A lysine on a loop of the target, a DUF1579 domain-containing protein from Hyphomonas, marks a site that also takes in a proline-bearing loop and several strands. The binder is a nanobody. Nothing here has been measured: the structures and all effects on binding are a model's predictions.

Target: MITRLLGTYTGTGTWFEDSGRTCRYVISQTITRTPDGFRFAFHHTFENDDPEVDAVFDMVWSTGPLFLLKAGGTELGRGYVLDGFCHYTVELPGNLVEVSCLKTETGLKVWGSASRNKAGHAIAWTETLTG

Starting nanobody: DVQLVESGGGLVQPGGSLRLSCAASESFSEGELMAWYRQGPGEQRELVAVITDEENAKYADSVKGRFTISRDNAKNMVYLLMSNLRPEDTAVYYCNRLFEPPWGQGTQVTVSS

Modelled complex:
């Protein structure tokens, strides 16, 4: 189930803020198998002066295709994997993040949203990764 | 670049309390997520608590009900109030923006009888 998504990916994305601001960014990302599930690690570098992002999520299988999402051992969300498609949430204080990821012939297509960014605005994004 | 400096660690008996402080060199934005992490000897760094503003926070299960994260935007400070401390809380504690490098020096907390 997860095997189709495993790999090393690079690419780009664009986020769109409800204020009308946008920003492009560069992505490196890995999806690797772990004993209890899989690990999603990514790094974002933005064209503006925004600080880089480094994140590691450990997804731990719960029931069937369902998983819990953990960062640094702390449960922050949940999701599922079906047939080369992954959807998950990250439940942060005052901020719900939703991400969908689809395996394509050449890599991944990703889209997501967050109810609140650093500036206090809702944001959505799309990403195209090769790998 | 924002500099973040942790302080307030020390040696404390089980059941005791400490307040950790994190001083930032620049003002926090309203939407910034600030976090406390900890790392015990030979262990992976754990996310202990995260806060987006003074009233909204999330905690690791291991510290819920015992630890309180807060922030004071006027003073550029983030705090971690730790109560009912246990030996397993022994670690170096780090303050940072959530998911952003780099890491500071941290502050050592040791809980021992």
């Amino acid at each position: 189930m997860i095997t189709r998504l495993l790999g090393t990916y690079t690419g780009t994305g664009t986020w769109f803020e409800d204020s009308g601001r946008t920003c492009r960014y560069v992505i490196s990302q890995t999806i690797t198998r772990t004993p209890d599930g899989f690990r999603f690690a990514f790094h974002h570098t933005f064209e503006n002066d925004d600080p880089e992002v480094d994140a590691v999520f450990d997804m731990v299988w719960s029931t069937g295709p369902l998983f819990l999402l953990k960062a640094g051992g702390t449960e922050l969300g949940r999701g599922y994997v079906l047939d080369g498609f992954c959807h998950y949430t990250v439940e942060l204080p005052g901020n719900l993040v939703e991400v969908s990821c689809l395996k394509t012939e050449t890599g991944l297509k990703v889209w997501g949203s967050a109810s609140r960014n650093k500036a206090g605005h809702a944001i959505a994004w799309t990403e195209t990764l090769t790998g | 670049d924002v500099q973040l400096v942790e302080s307030g660690g020390g040696l404390v008996q089980p059941g005791g309390s400490l307040r950790l402080s994190c001083a930032a060199s620049e003002s926090f934005s309203e939407g910034e997520l600030m976090a406390w992490y900890r790392q015990g000897p030979g262990e992976q760094r754990e996310l202990v608590a995260v806060i987006t503003d003074e009233e909204n926070a999330k905690y690791a299960d291991s510290v819920k009900g015992r630890f309180t994260i807060s922030r004071d935007n006027a003073k550029n400070m983030v705090y971690l109030l730790m109560s009912n401390l246990r030996p397993e809380d022994t670690a170096v504690y780090y303050c940072n923006r959530l998911f952003e490098p780099p890491w500071g020096q941290g502050t050592q907390v040791t809980v021992s009888s």

Numbering runs sequentially along each chain, without an antibody scheme. At the start, CDR1 meets that lysine, target K118, while CDR2 rests on target P93. CDR3 pairs its backbone with target D54, and framework L47 hydrogen-bonds to target G72 and T74. Each mutant is made from, and compared with, the template, meaning the best design so far.

S29->N with E100->D makes binding far less likely, by the model. In the template, binder S29 hydrogen-bonds to the backbone of target K118, and binder E100 forms a salt bridge with that lysine. The mutant cannot be placed reliably, so the cause stays open.

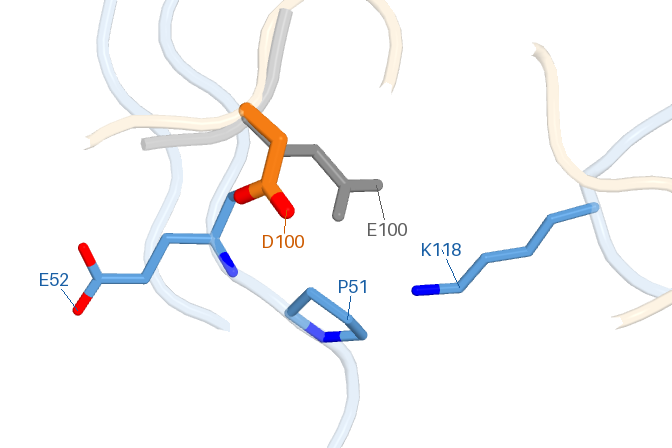
Binder E100->D, old side chain gray and new orange, with target P51, E52 and K118 in blue. The close-ups each come from a single predicted structure, whose polar contacts are dashed; some don't hold up in repeat predictions, and the text doesn't count them.

V50->I with E100->Q raises predicted affinity and becomes the template. In CDR2, the larger I50 still lies against target P93. In CDR3, Q100 keeps touching target P51 but gives up the salt bridge, which therefore seems dispensable. Either mutation could supply the gain.

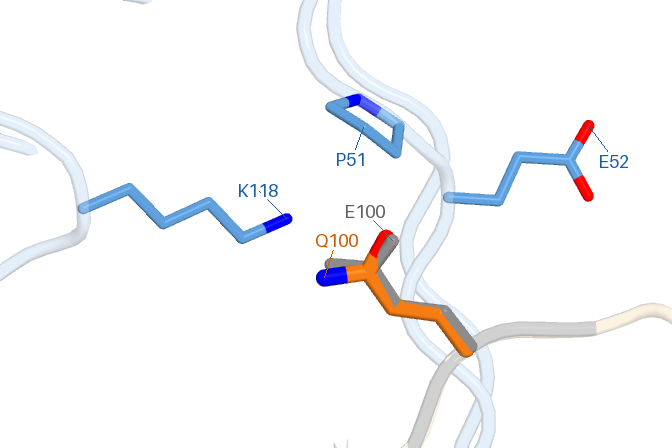
Binder E100->Q beside target P51, E52 and K118.

P101->I is more likely to bind, by the model, and is carried forward. Proline only leans on target D54, whereas isoleucine also packs against target E52 and makes a backbone hydrogen bond with it. Proline has no amide hydrogen, so replacing it plausibly lets CDR3 extend its backbone pairing.

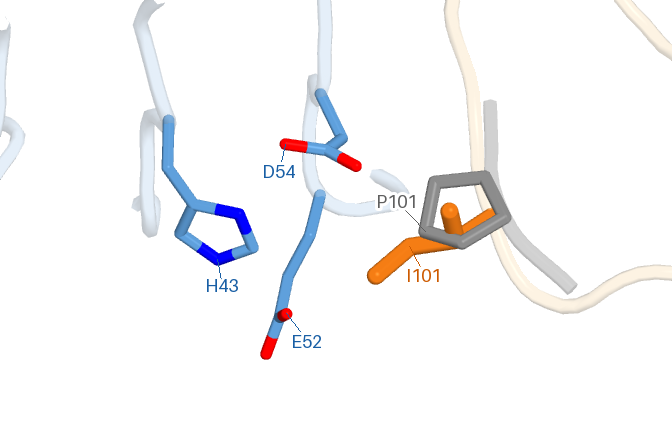
Binder P101->I with target H43, E52 and D54.

With S29->T and F99->Y, predicted affinity is far lower. Binder residue 29 still only grazes target K118, and Y99 retains the phenylalanine's contacts with target D54, A55, F57 and A71. Elsewhere, backbone bonds from binder G31 to target K118 and binder L47 to target G72 disappear. A hydroxyl in that nonpolar patch may shift the binder, though it is not tested alone.

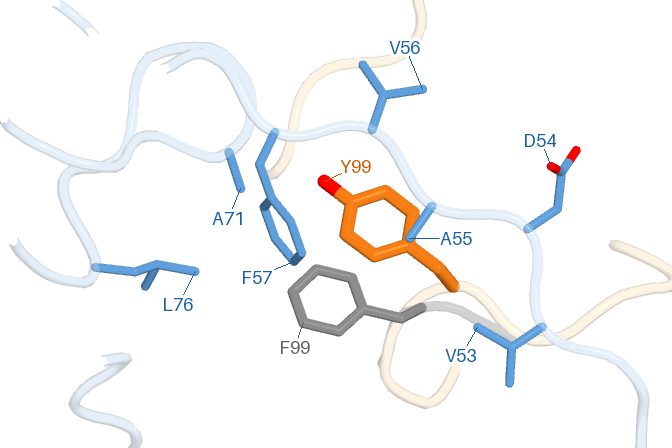
Binder F99->Y among target D54, A55, F57 and A71.

The mutant carrying L33->D and I101->M is much less likely to bind, by the model. In CDR1, D33 trades the leucine's packing on target L92 and P93 for a salt bridge with target R116. Binder M101 keeps the backbone bond to target E52 but stops packing there. The new charge pair apparently cannot repay the lost packing.

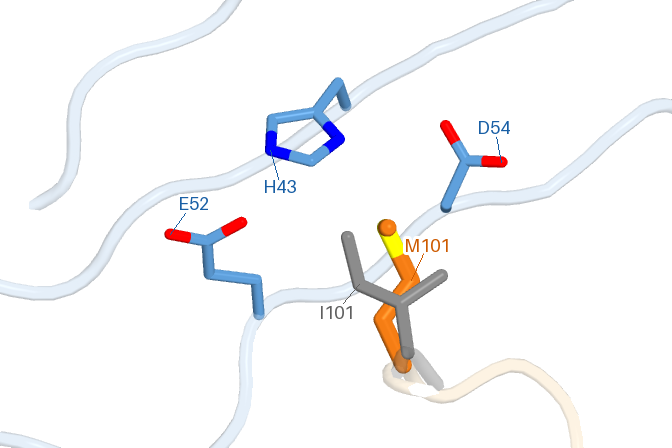
Binder I101->M near target H43, E52 and D54.

E30->P together with Q100->R gives higher predicted affinity, and both are kept. Binder E30 had only brushed target R116 and K118, while P30 hydrogen-bonds to R116 through its backbone. Binder R100 still lies on target P51, now bonding to its backbone and reaching target V53. A stiffer CDR1, the arginine's reach, or both may help.

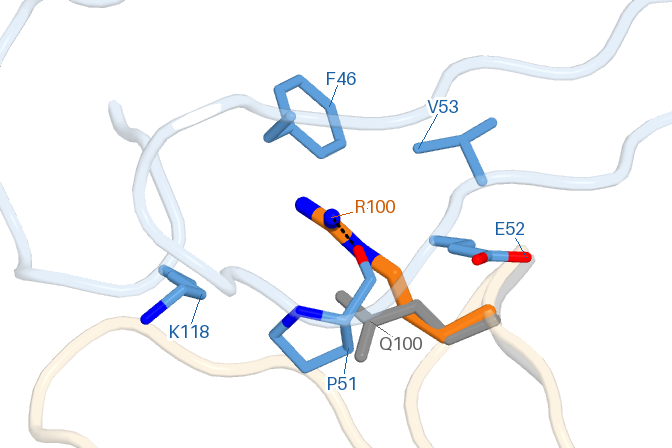
Binder Q100->R with target F46, P51 and V53.

I101->K lowers predicted affinity. The lysine preserves the backbone bond to target E52 and the contact with target D54, but replaces packing on E52 with a salt bridge. An exposed ion pair competes with water and may be worth less than the fit of isoleucine.

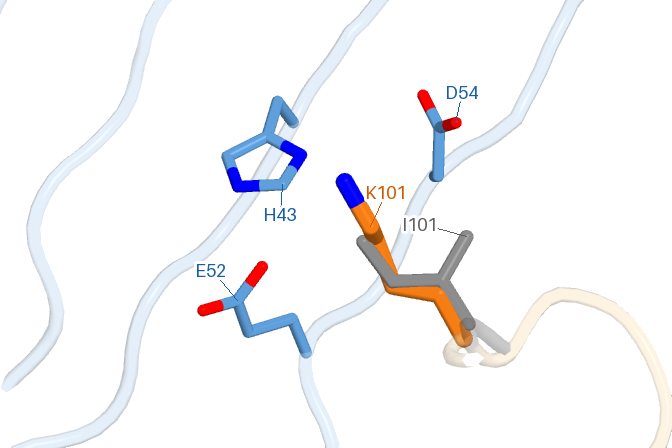
Binder I101->K beside target H43, E52 and D54.

N56->S with L98->G is less likely to bind, by the model. Binder residue 56 is marginal to target P93 before and after. G98 loses the leucine's contact with target L92, and binder K58 stops packing against target L76 and P93. The missing leucine and a looser CDR3 are the likelier cause, although the pair is not separated.

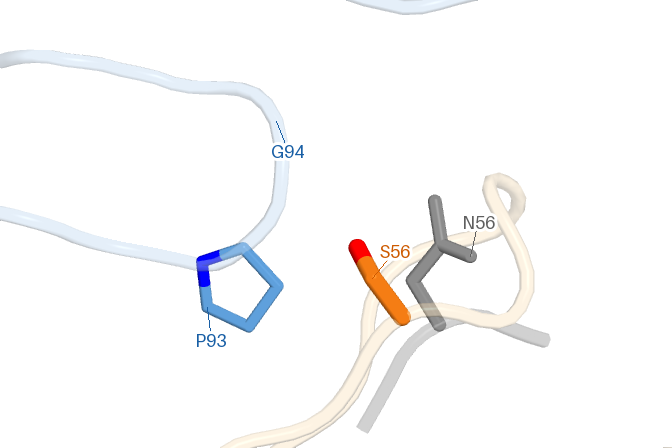
Binder N56->S near target P93 and G94.

For E32->W plus R97->Q, predicted affinity falls. Binder E32 had packed against target K118 and bonded to its backbone, while the tryptophan finds no lasting contact. Binder Q97 scarcely reaches target P51, where the arginine had rested. Either loss could matter.

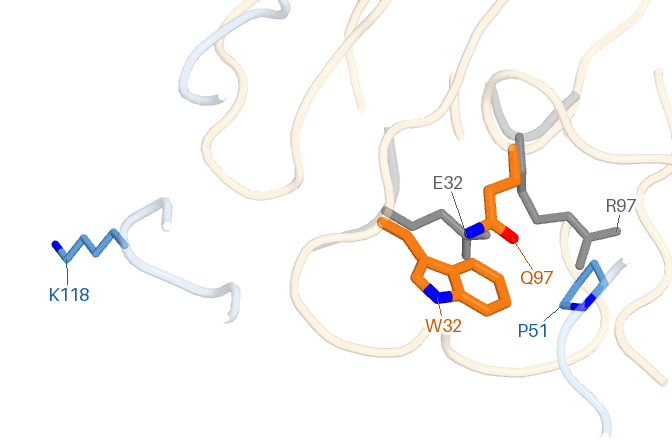
Binder E32->W and R97->Q with target P51 and K118.

G31->Q makes binding less likely, by the model. The glutamine touches target R116 and A119, but the glycine's backbone bond to target K118 goes, as does a salt bridge between binder D53 and target R116. This side chain may disturb the arrangement around R116.

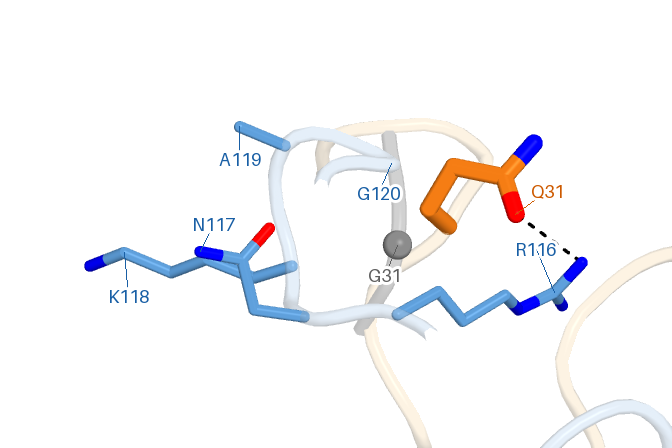
Binder G31->Q against target R116, K118 and A119.

S29->E with A57->I has higher predicted affinity and takes over as the template. Binder E29 packs against target K118, which serine hardly reached. Binder residue 57 remains at the fringe of target P93, yet nearby binder T52 and N56 gain hydrogen bonds to the backbones of target P93 and G94, respectively. CDR2 seems to settle differently, even as binder D53 loses its salt bridge. Neither mutation can take sole credit.

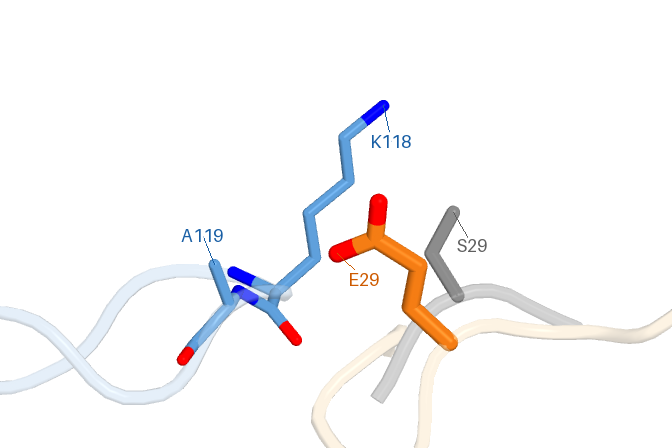
Binder S29->E next to target K118 and A119.

I50->K and R100->V leave the nanobody far less likely to bind, by the model, and no dependable complex emerges. In the template, binder I50 covers target P93 and binder R100 holds target P51 and V53. A charge against proline could be costly, and valine cannot make the arginine's side-chain hydrogen bond.

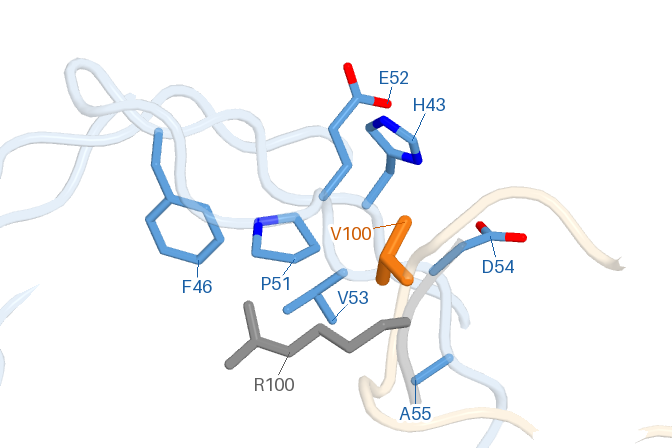
Binder R100->V laid onto the template's pose, near target P51, E52 and V53.

Combining G31->D and I101->E lowers predicted affinity. Binder D31 keeps the backbone bond to target K118 and adds a salt bridge with target R116. Binder E101 keeps its own backbone bond, but loses packing on target E52 and brings a negative charge close to target D54. That repulsion is a plausible cost.

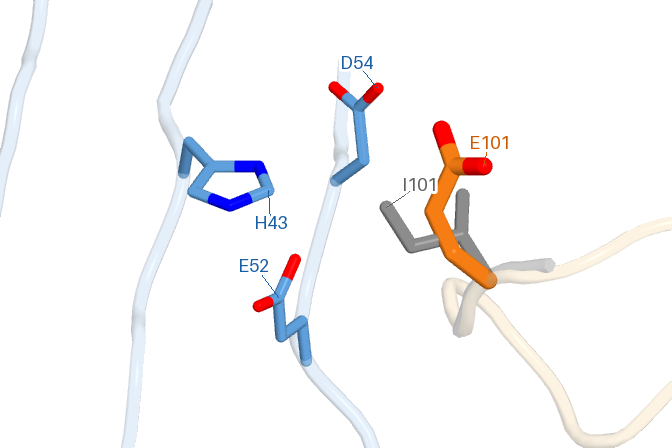
Binder I101->E with target H43, E52 and D54.

With G31->I and I50->Q, predicted affinity drops sharply. The template uses binder G31 for a backbone bond to target K118, and binder I50 for nonpolar contact with target P93. Bulk at the former or polarity at the latter could interfere, but the mutant's placement is too uncertain to tell.

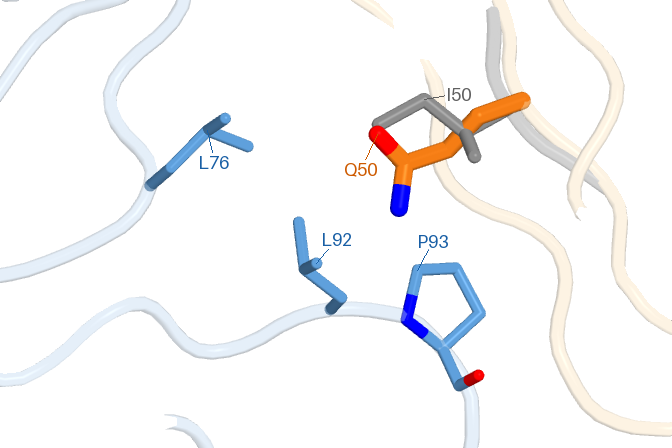
Binder I50->Q laid onto the template's pose, by target L76, L92 and P93.

E29->D with N56->Q leaves predicted affinity about level, so the template stays. Binder D29 swaps packing on target K118 for a salt bridge, while Q56 loses the asparagine's hold on target P93 and G94. Binder P30 and D53 engage target R116, and binder T52 loses its hydrogen bond. Gains and losses may cancel.

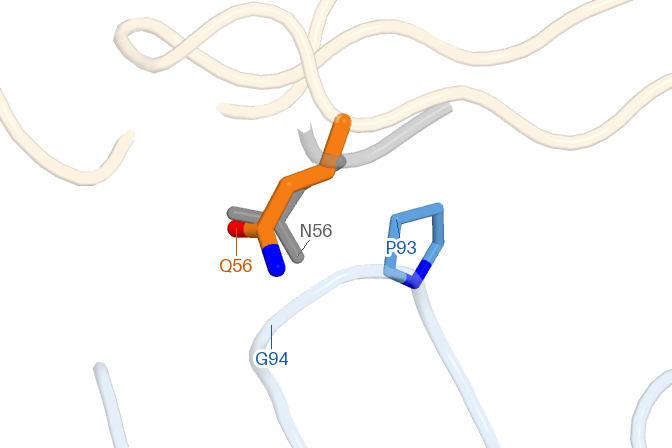
Binder N56->Q beside target P93 and G94.

The K58->R and F99->L mutant is less likely to bind, by the model. Binder R58 keeps the lysine's contacts with target E75, L76 and P93 and adds a bond to the backbone of target E91. Binder L99 still meets target D54, A55 and F57 but misses A71, suggesting that leucine underfills the patch.

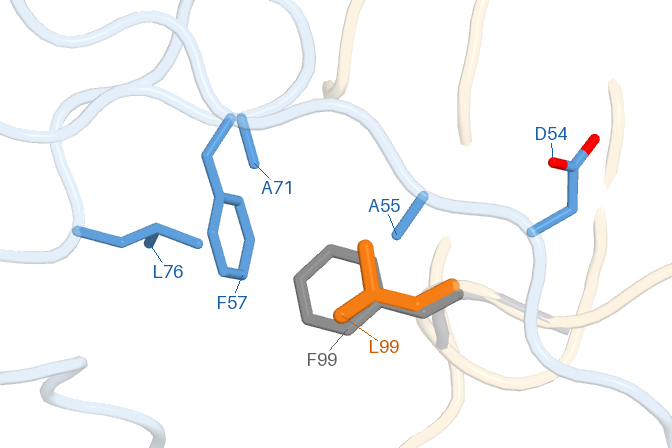
Binder F99->L among target A55, F57 and A71.

G31->D alone is about as likely to bind as the template, by the model, and is not adopted. The aspartate touches target G120 and here lacks the backbone bond to target K118, so that bond appears inessential. This also points to I101->E as the liability when the two were combined.

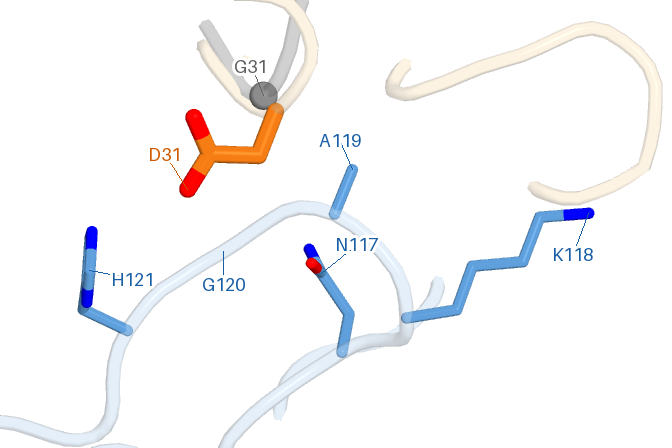
Binder G31->D near target K118, A119 and G120.

K58->Y with R100->L gives far lower predicted affinity. In the template, binder K58 and R100 donate hydrogen bonds to the backbones of target E75 and P51, respectively, and pack nearby. Losing these long, flexible donors may explain the result, but there is no trustworthy structure to check.

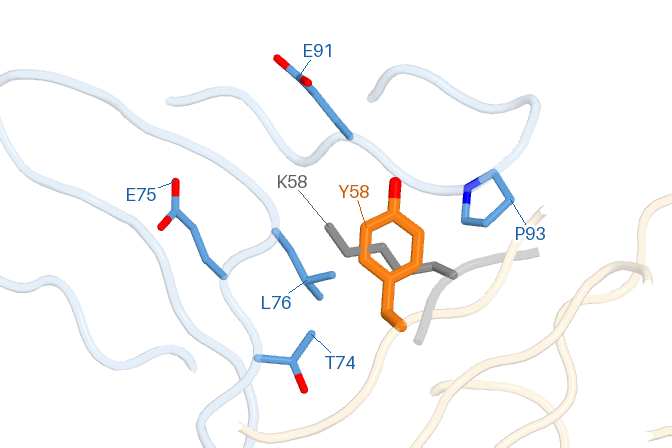
Binder K58->Y laid onto the template's pose, with target E75, L76 and P93.

The best design carries S29->E, E30->P, V50->I, A57->I, E100->R and P101->I, and its predicted affinity is far higher than that of the starting nanobody.

Final nanobody: DVQLVESGGGLVQPGGSLRLSCAASESFEPGELMAWYRQGPGEQRELVAIITDEENIKYADSVKGRFTISRDNAKNMVYLLMSNLRPEDTAVYYCNRLFRIPWGQGTQVTVSS

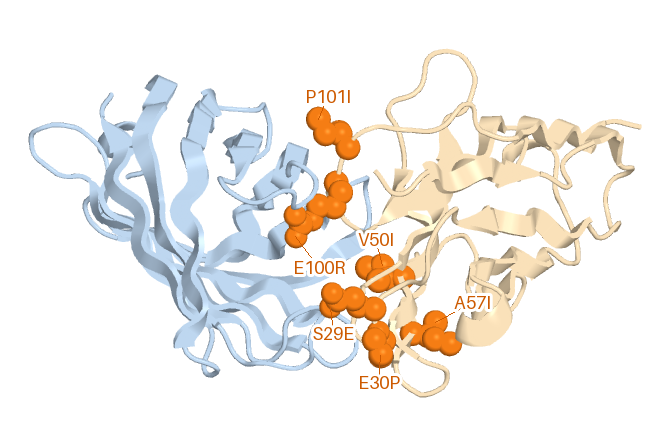
The whole final complex, target pale blue and binder pale orange, with side chains that differ from the start as orange spheres.

The predictions favor a CDR3 that pairs its backbone with target E52 and D54. Binder F99 fills the patch of target A55, F57 and A71, binder R100 reaches target P51 and V53, and binder I101 supplies both an amide hydrogen and nonpolar packing. Only the isoleucine's benefit is isolated by a single mutation. Around target L92 and P93, the model prefers nonpolar binder L33, I50 and L98, flanked by hydrogen bonds from binder T52, N56 and K58. Near target K118, it favors a CDR1 with E29, P30, E32 and glycine or aspartate at 31.

The predictions argue against proline or a charge at binder 101 and glutamine at 31. Less certainly, since those mutations came in pairs, they argue against polar residues at binder 33 or 50 and against replacing binder L98, F99 or R100. On this target, a new salt bridge seems a poor exchange for close packing.